The target is a DUF6455 domain-containing protein from Phyllobacteriaceae, possibly just one domain of it: MGYFKLLDRISNRADLMERMMRKLGVREAVTQMPDAPSVMRNATIRCVSCSHSKECASWLDAATAPAHAPGYCRNRELFEFVADA

The starting design is a 93-residue minibinder: DSKRLKRQIRFLRKMRKLGKKVKKYGLKDPEAQKEFIRLIYELIDIYESNGKDELAKMTKDILKEAQEDDEKFKKMMKVLIFLFKFFGMELLQ

The two are predicted to dock like this:
Amino acid sequence: MGYFKLLDRISNRADLMERMMRKLGVREAVTQMPDAPSVMRNATIRCVSCSHSKECASWLDAATAPAHAPGYCRNRELFEFVADA
Amino acid sequence: DSKRLKRQIRFLRKMRKLGKKVKKYGLKDPEAQKEFIRLIYELIDIYESNGKDELAKMTKDILKEAQEDDEKFKKMMKVLIFLFKFFGMELLQ
Repeated sequence: MGYFKLLDRISNRADLMERMMRKLGVREAVTQMPDAPSVMRNATIRCVSCSHSKECASWLDAATAPAHAPGYCRNRELFEFVADA
Repeated sequence: DSKRLKRQIRFLRKMRKLGKKVKKYGLKDPEAQKEFIRLIYELIDIYESNGKDELAKMTKDILKEAQEDDEKFKKMMKVLIFLFKFFGMELLQ
């Protein structure tokens, strides 16, 4: 059974998503949205299904106070929405 | 239906409380790990009671593998606390 591979993927993607939100300075804005649980659920699904995790991790290691998520980030629109609000 | 829903809500409340304990004391906290195991057995029983035998078996298999080493156990805790926080009722139905 490969159940732990799925747990590993979920764990890795949740960590990347958290790092991205903190790097962009939007973590509190996202978690304070009125529908935050649904927003976080959908953001997690987008990140778990993402094929750019290695590229994302490398970008996060290098970026300093970035204004925007990388173009490939499937949560880019969410993060820009909350940053502009 | 009412009893089933009340049990599921109580389980989710306990998982959220466990998440707060883990945030405060860490994944290695012995009391948190003990409570996690109790909650996983309750989850297995919830699945079995609702006729979800495949999910119960999956949960048992994950727990067995998690008890093989500390890093796997902490990962199971971290992931399931996260999942039940945001996907709670979906994971129980």

The site lies on the target's helices. At one end, the target's aromatic Tyr3 and Phe4 meet mainly the binder's third helix. The binder's fourth helix runs past target Leu7, Ile10, Ser11 and Ala14 to a patch formed by Met40, Arg41, Thr44 and Ile45. Around this largely hydrophobic strip, target Asp8, Asp15 and Arg41 form salt bridges with binder Lys75, Lys78 and Glu90, respectively.

Each mutation's effect is inferred from a prediction, so structures and outcomes alike are computed, not measured.

## Candidate 1: positions 61, 86 and 88

With Asp61Glu, Phe86Ile and Gly88Leu, predicted binding is sharply reduced from the start. Originally, Asp61 lies against target Tyr3 and Phe86 against target Met40, while the loop residue Gly88 has no lasting contact. The mutant cannot be placed reliably on the target, leaving the cause open.

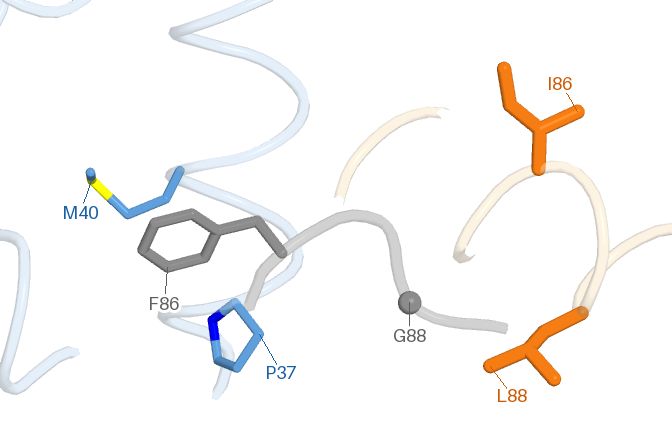
Phe86Ile and Gly88Leu overlaid on the earlier design's pose near target Pro37 and Met40, with old side chains gray, new ones orange and target residues blue. In every panel, a dashed line is a polar contact in that particular model; the discussion ignores those that don't recur across predictions.

## Candidate 2: position 86

Phe86Val alone scores above the start and becomes the best design so far. Where the ring met target Met40, valine rests against target Arg41. Binder Phe82 also gains target Ile10, and binder Lys75 gains target Phe4, suggesting that the smaller side chain lets the fourth helix settle more snugly.

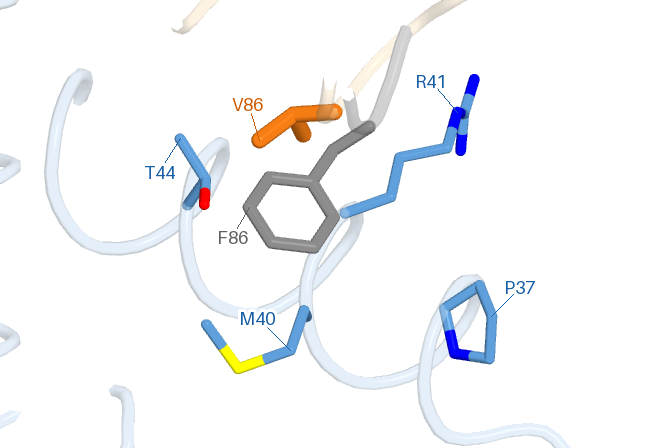
Phe86Val beside target Pro37, Met40, Arg41 and Thr44.

## Candidate 3: positions 75 and 87

Pairing Lys75Ser with Phe87His greatly reduces predicted binding. Lys75 touches target Phe4 and pairs with target Asp8, while Phe87 covers target Arg41 and Ile45. The new arrangement is uncertain, but losing the charge or making the ring more polar could each be costly.

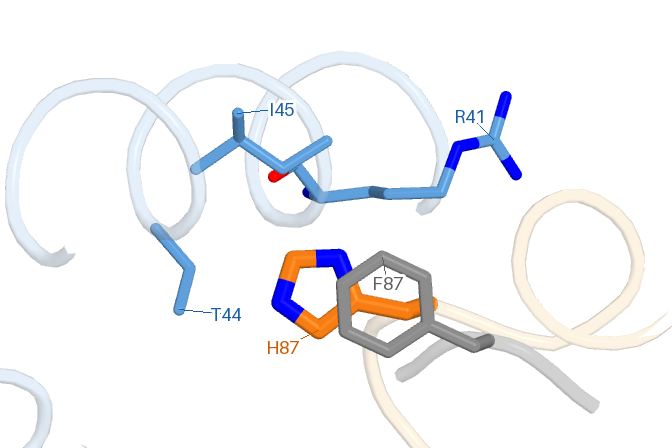
Phe87His with target Arg41, Thr44 and Ile45.

## Candidate 4: positions 65 and 76

The candidate carrying Glu65Leu and Met76Tyr scores far below the best design so far. Glu65 leans on target Phe4, and Met76 grazes target Phe4 and Leu7. Tyrosine may crowd this corner, though there is no dependable complex to check.

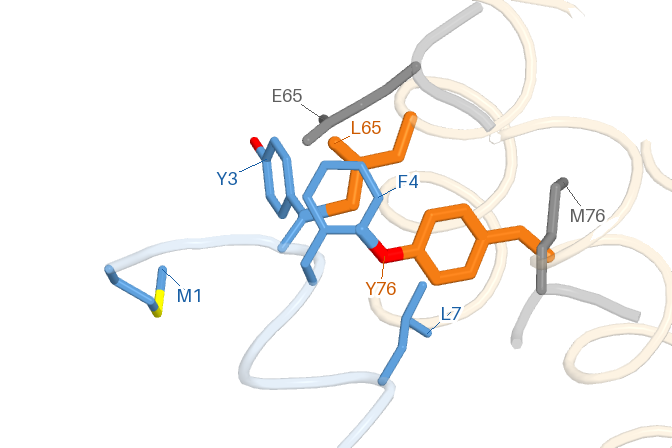
Met76Tyr and Glu65Leu near target Met1, Tyr3, Phe4 and Leu7.

## Candidate 5: positions 80 and 90

With Leu80Phe and Glu90Asp, predicted binding is improved, and both join Val86 in the best design so far. Leu80 had no consistent partner, whereas phenylalanine just reaches target Leu7. The shorter Asp90 keeps the salt bridge to target Arg41. Extra hydrophobic cover, a better-placed charge or both could account for the gain.

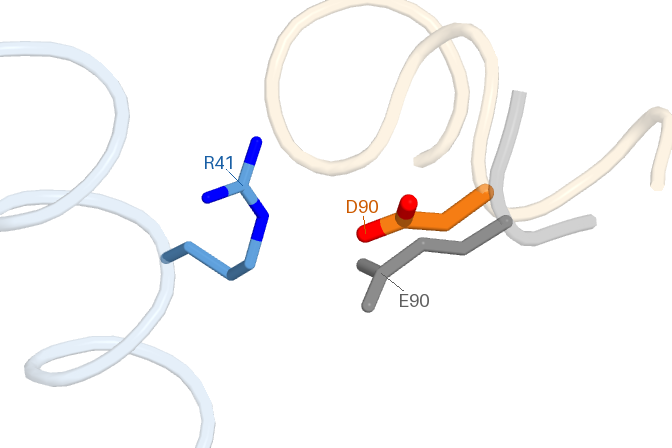
Glu90Asp beside target Arg41.

## Candidate 6: position 83

The Leu83Tyr candidate is predicted to bind much worse. Both side chains sit against target Ile10, so the contacts alone do not explain the drop. A rigid ring with a polar tip may fit this hydrophobic spot less well than leucine.

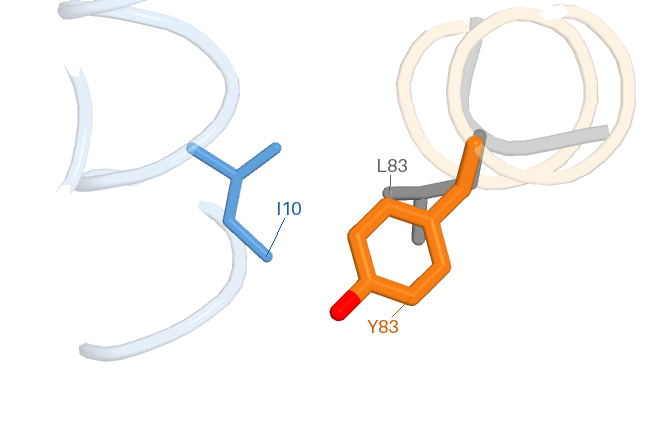
Leu83Tyr next to target Ile10.

## Candidate 7: positions 65, 72 and 79

Together, Glu65Tyr, Lys72Met and Val79Met reduce predicted binding steeply. Glu65 and Lys72 both contact target Phe4, and Val79 nestles among target Leu7, Ile10 and Ser11. Methionine could be too long for that space, but the mutant's position is unresolved and any of these mutations could be responsible.

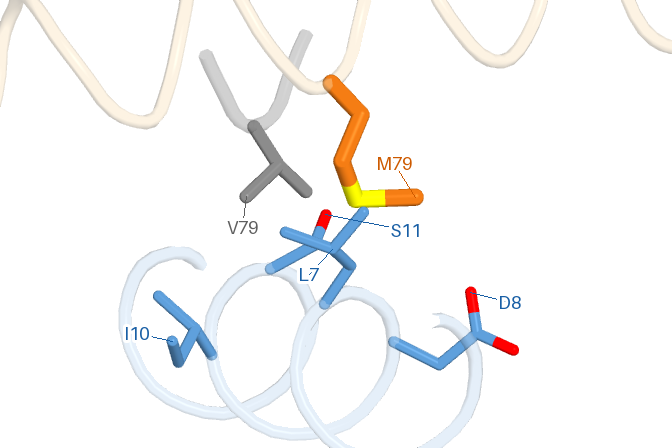
Val79Met among target Leu7, Asp8, Ile10 and Ser11.

## Candidate 8: positions 65, 82 and 87

Combining Glu65Arg, Phe82Leu and Phe87Asp gives a candidate that scores far below the best design so far. Arg65 still meets target Phe4, but the fourth helix loses coverage. Phe82 spanned target Ile10, Ala14 and Thr44, whereas leucine only brushes the first two. Asp87 keeps target Arg41 but gives up Thr44 and Ile45.

Binder Leu83 also loses target Ile10, although binder Lys75 gains target Leu7. Thinner hydrophobic packing is a likely cause.

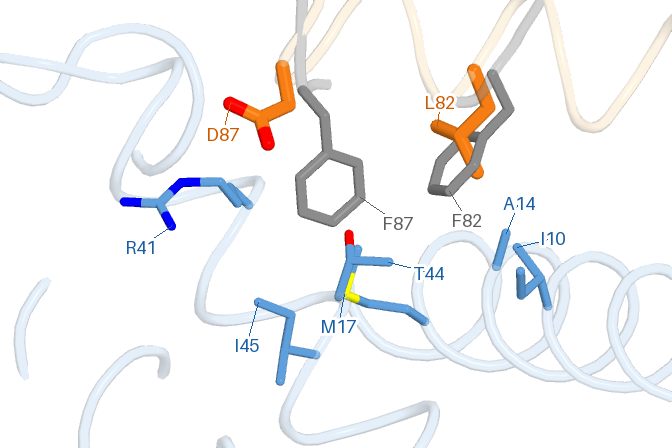
Phe82Leu and Phe87Asp with target Ile10, Ala14, Met17, Arg41, Thr44 and Ile45.

## Candidate 9: positions 65 and 82

After Glu65Val and Phe82Asn, predicted binding is heavily reduced. The original residues contact target Phe4 and the target's Ile10, Ala14 and Thr44 patch, respectively. No clear binding mode emerges, but small, polar asparagine is plausibly a poor substitute for a hydrophobic ring.

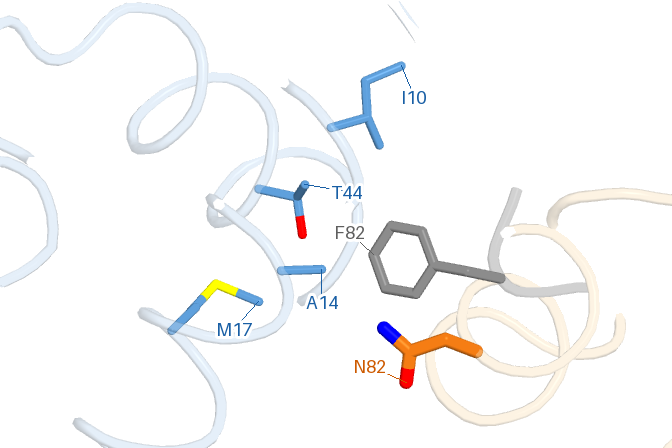
Phe82Asn near target Ile10, Ala14, Met17 and Thr44.

## Candidate 10: positions 62, 75 and 83

A binder with Ile62Arg, Lys75Arg and Leu83Gly is predicted to bind far worse. Its contacts are uncertain, but chemistry offers suspects. Arg62 brings a charge where isoleucine met target Tyr3 and Phe4, and Gly83 removes a side chain from target Ile10 while possibly loosening the helix. Arg75 at least retains the charge that paired with target Asp8.

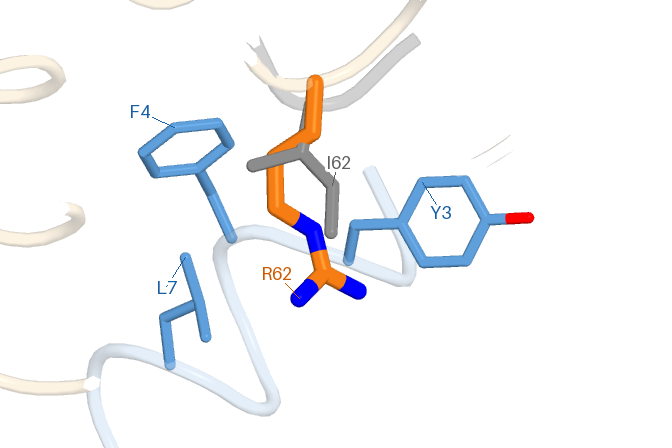
Ile62Arg overlaid on the earlier design's pose beside target Tyr3, Phe4 and Leu7.

## Candidate 11: positions 62 and 86

Ile62Trp plus Val86Ser scores far below the best design so far. Tryptophan may overfill isoleucine's place against target Tyr3 and Phe4, while serine offers target Arg41 less nonpolar surface than valine. Without a trustworthy placement, both remain guesses.

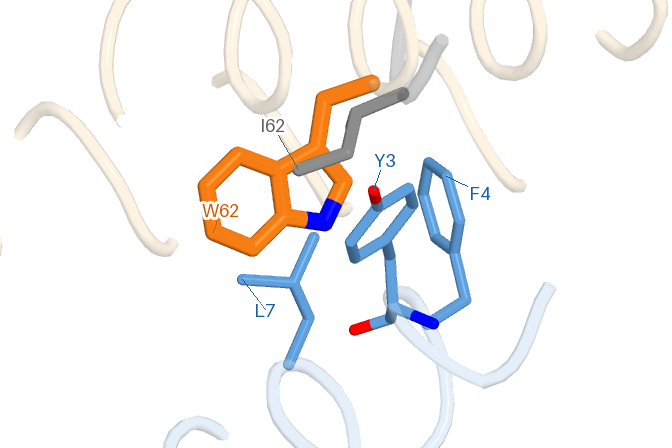
Ile62Trp with target Tyr3, Phe4 and Leu7.

## Candidate 12: positions 75 and 79

Introducing Lys75Trp and Val79Asn leaves predicted binding much reduced. The first removes the charge facing target Asp8, and the second puts a polar amide where valine met target Leu7, Ile10 and Ser11. Either could hurt, and the modelled complex is too uncertain to say more.

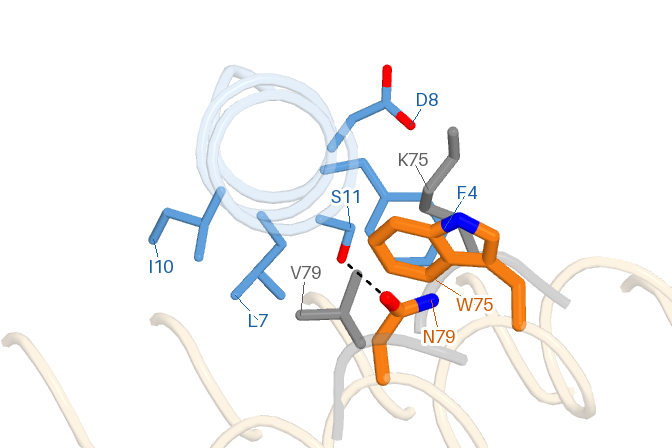
Lys75Trp and Val79Asn near target Phe4, Leu7, Asp8, Ile10 and Ser11.

## Candidate 13: position 79

With only Val79Leu, the binder is predicted to bind much worse. Leucine keeps valine's contacts with target Leu7, Ile10 and Ser11, but its neighbors change partners. Binder Ile62, Lys75 and Met76 gain target Leu7, while binder Phe82 and Leu83 lose target Ile10. One extra carbon and a different branch point seem enough to shift the fit along the helix.

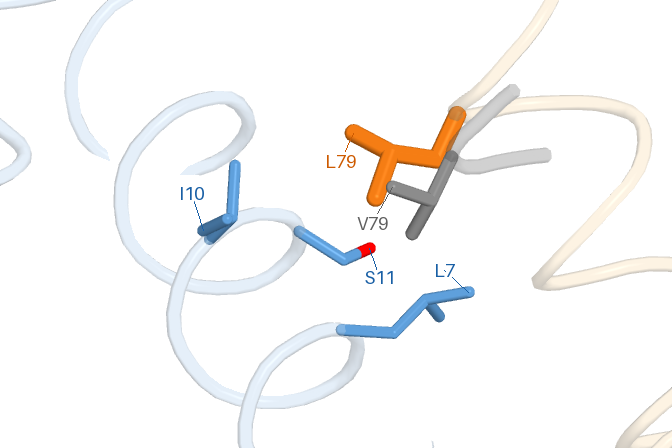
Val79Leu among target Leu7, Ile10 and Ser11.

## Candidate 14: positions 23 and 79

Lys23Leu with Val79Ala sharply reduces predicted binding. Binder position 23 has no regular target contact in either form. Ala79 keeps target Leu7 but no longer reaches Ile10 or Ser11, although binder Lys78 picks up the latter. An underfilled space at 79 is the likelier cause, though it is not tested alone.

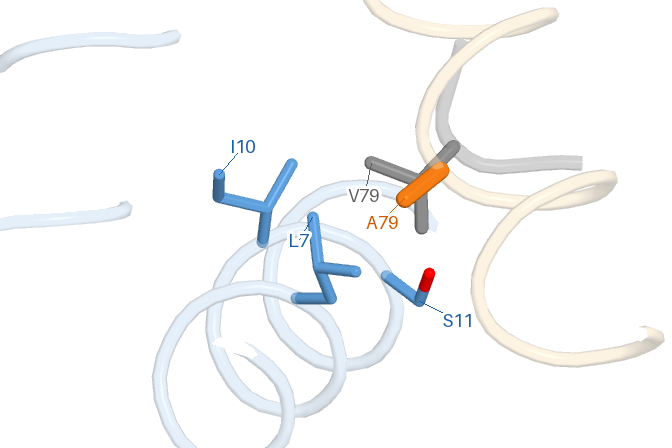
Val79Ala beside target Leu7, Ile10 and Ser11.

## Candidate 15: position 13

Arg13Lys leaves predicted binding essentially unchanged and is not carried forward. This first-helix position stays positively charged, and neither side chain engages the target consistently, which probably explains the neutral result.

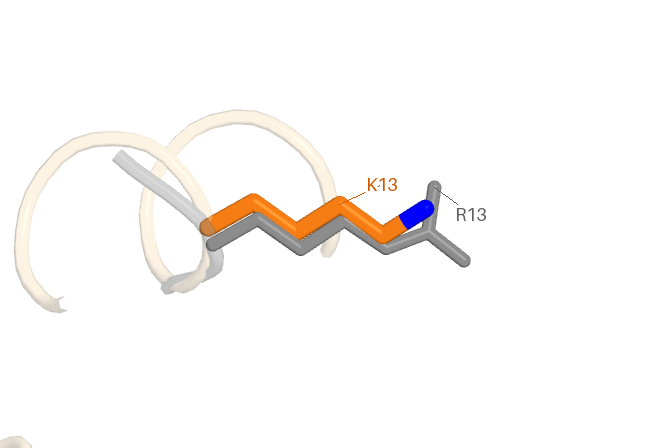
Arg13Lys, with no target residue near enough to draw.

## Candidate 16: position 75

On its own, Lys75Tyr scores far below the best design so far. Tyrosine trades the salt bridge with target Asp8 for hydrogen bonds to that residue's side chain and backbone, and lies across target Phe4, Leu7, Asp8 and Ser11. These richer contacts do not explain the loss. The missing charge or the ring's bulk may outweigh them.

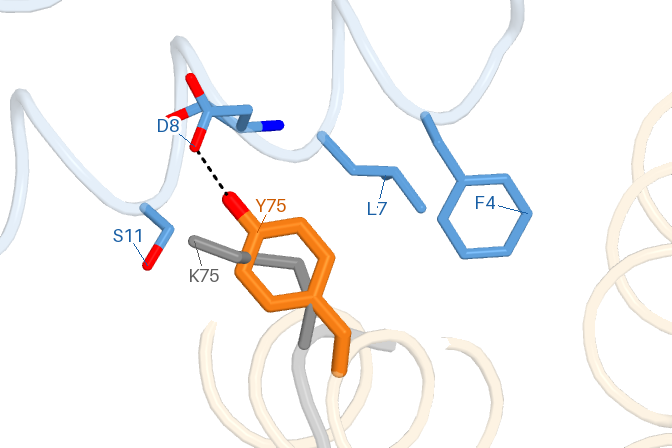
Lys75Tyr with target Phe4, Leu7, Asp8 and Ser11.

## Candidate 17: positions 8, 41 and 75

With Gln8Met, Tyr41Lys and Lys75Leu, the binder is predicted to bind better, and all three are kept. Leu75 gives up the salt bridge but fits against target Leu7 and Asp8, and binder Ala66 regains the contact with target Phe4 seen at the start. The charge at 75 therefore appears dispensable here, and leucine may suit the space better than a ring. Binder positions 8 and 41 make no lasting target contact before or after, but could contribute through the fold.

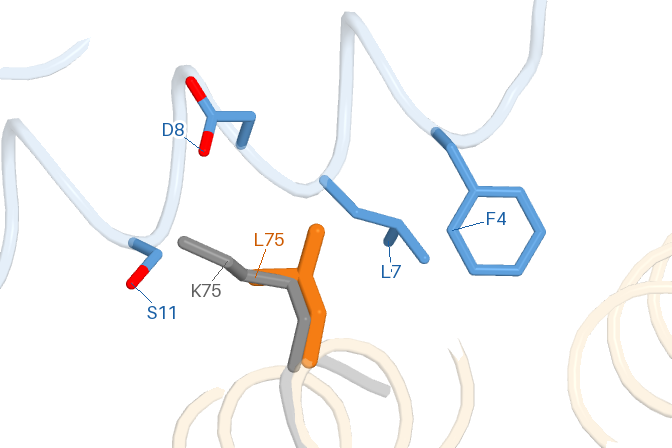
Lys75Leu with target Phe4, Leu7, Asp8 and Ser11.

## What the predictions favor

Candidate 17 is the best overall and is predicted to bind far better than the start. It carries Gln8Met, Tyr41Lys, Lys75Leu, Leu80Phe, Phe86Val and Glu90Asp.

Its sequence is: DSKRLKRMIRFLRKMRKLGKKVKKYGLKDPEAQKEFIRLIKELIDIYESNGKDELAKMTKDILKEAQEDDEKFKLMMKVFIFLFKVFGMDLLQ

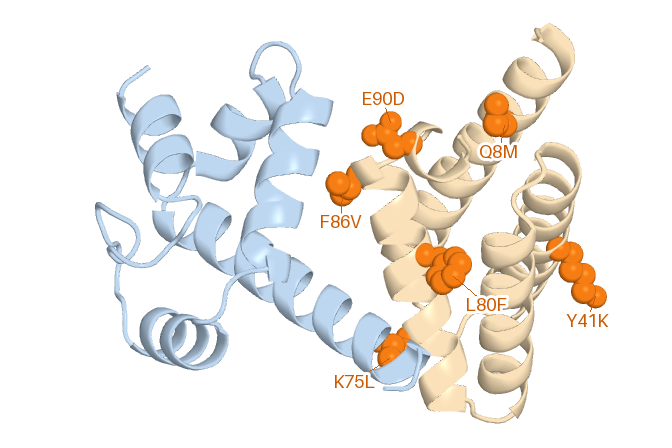
The final complex, with the target pale blue, the binder pale orange and side chains that differ from the start as orange spheres.

The predictions favor a closely fitted hydrophobic face on the binder's fourth helix. At its center, Val79 sits against target Leu7, Ile10 and Ser11, and Leu83 against target Ile10. Binder Phe82 and Phe87 extend the cover across target Ala14, Arg41, Thr44 and Ile45, while position 86 does better with compact valine than with phenylalanine. Binder Leu75 and Phe80 both meet target Leu7, though each arrives alongside other mutations.

Around that face, binder Met58, Ile62, Glu65, Ala66 and Lys72 cradle the target's Tyr3 and Phe4. Complementary charges remain at the edges, with binder Lys78 facing target Asp15 and binder Asp90 facing target Arg41.

The clearest things to avoid are leucine at 79 and tyrosine at 75 or 83, each of which greatly reduces predicted binding by itself. Combined mutations also argue, less firmly, against other replacements for Val79, smaller or polar residues at 82 and 87, and bulky or charged ones at 62. On this target, the predictions favor side chains of matching size and shape over ones that simply touch more residues.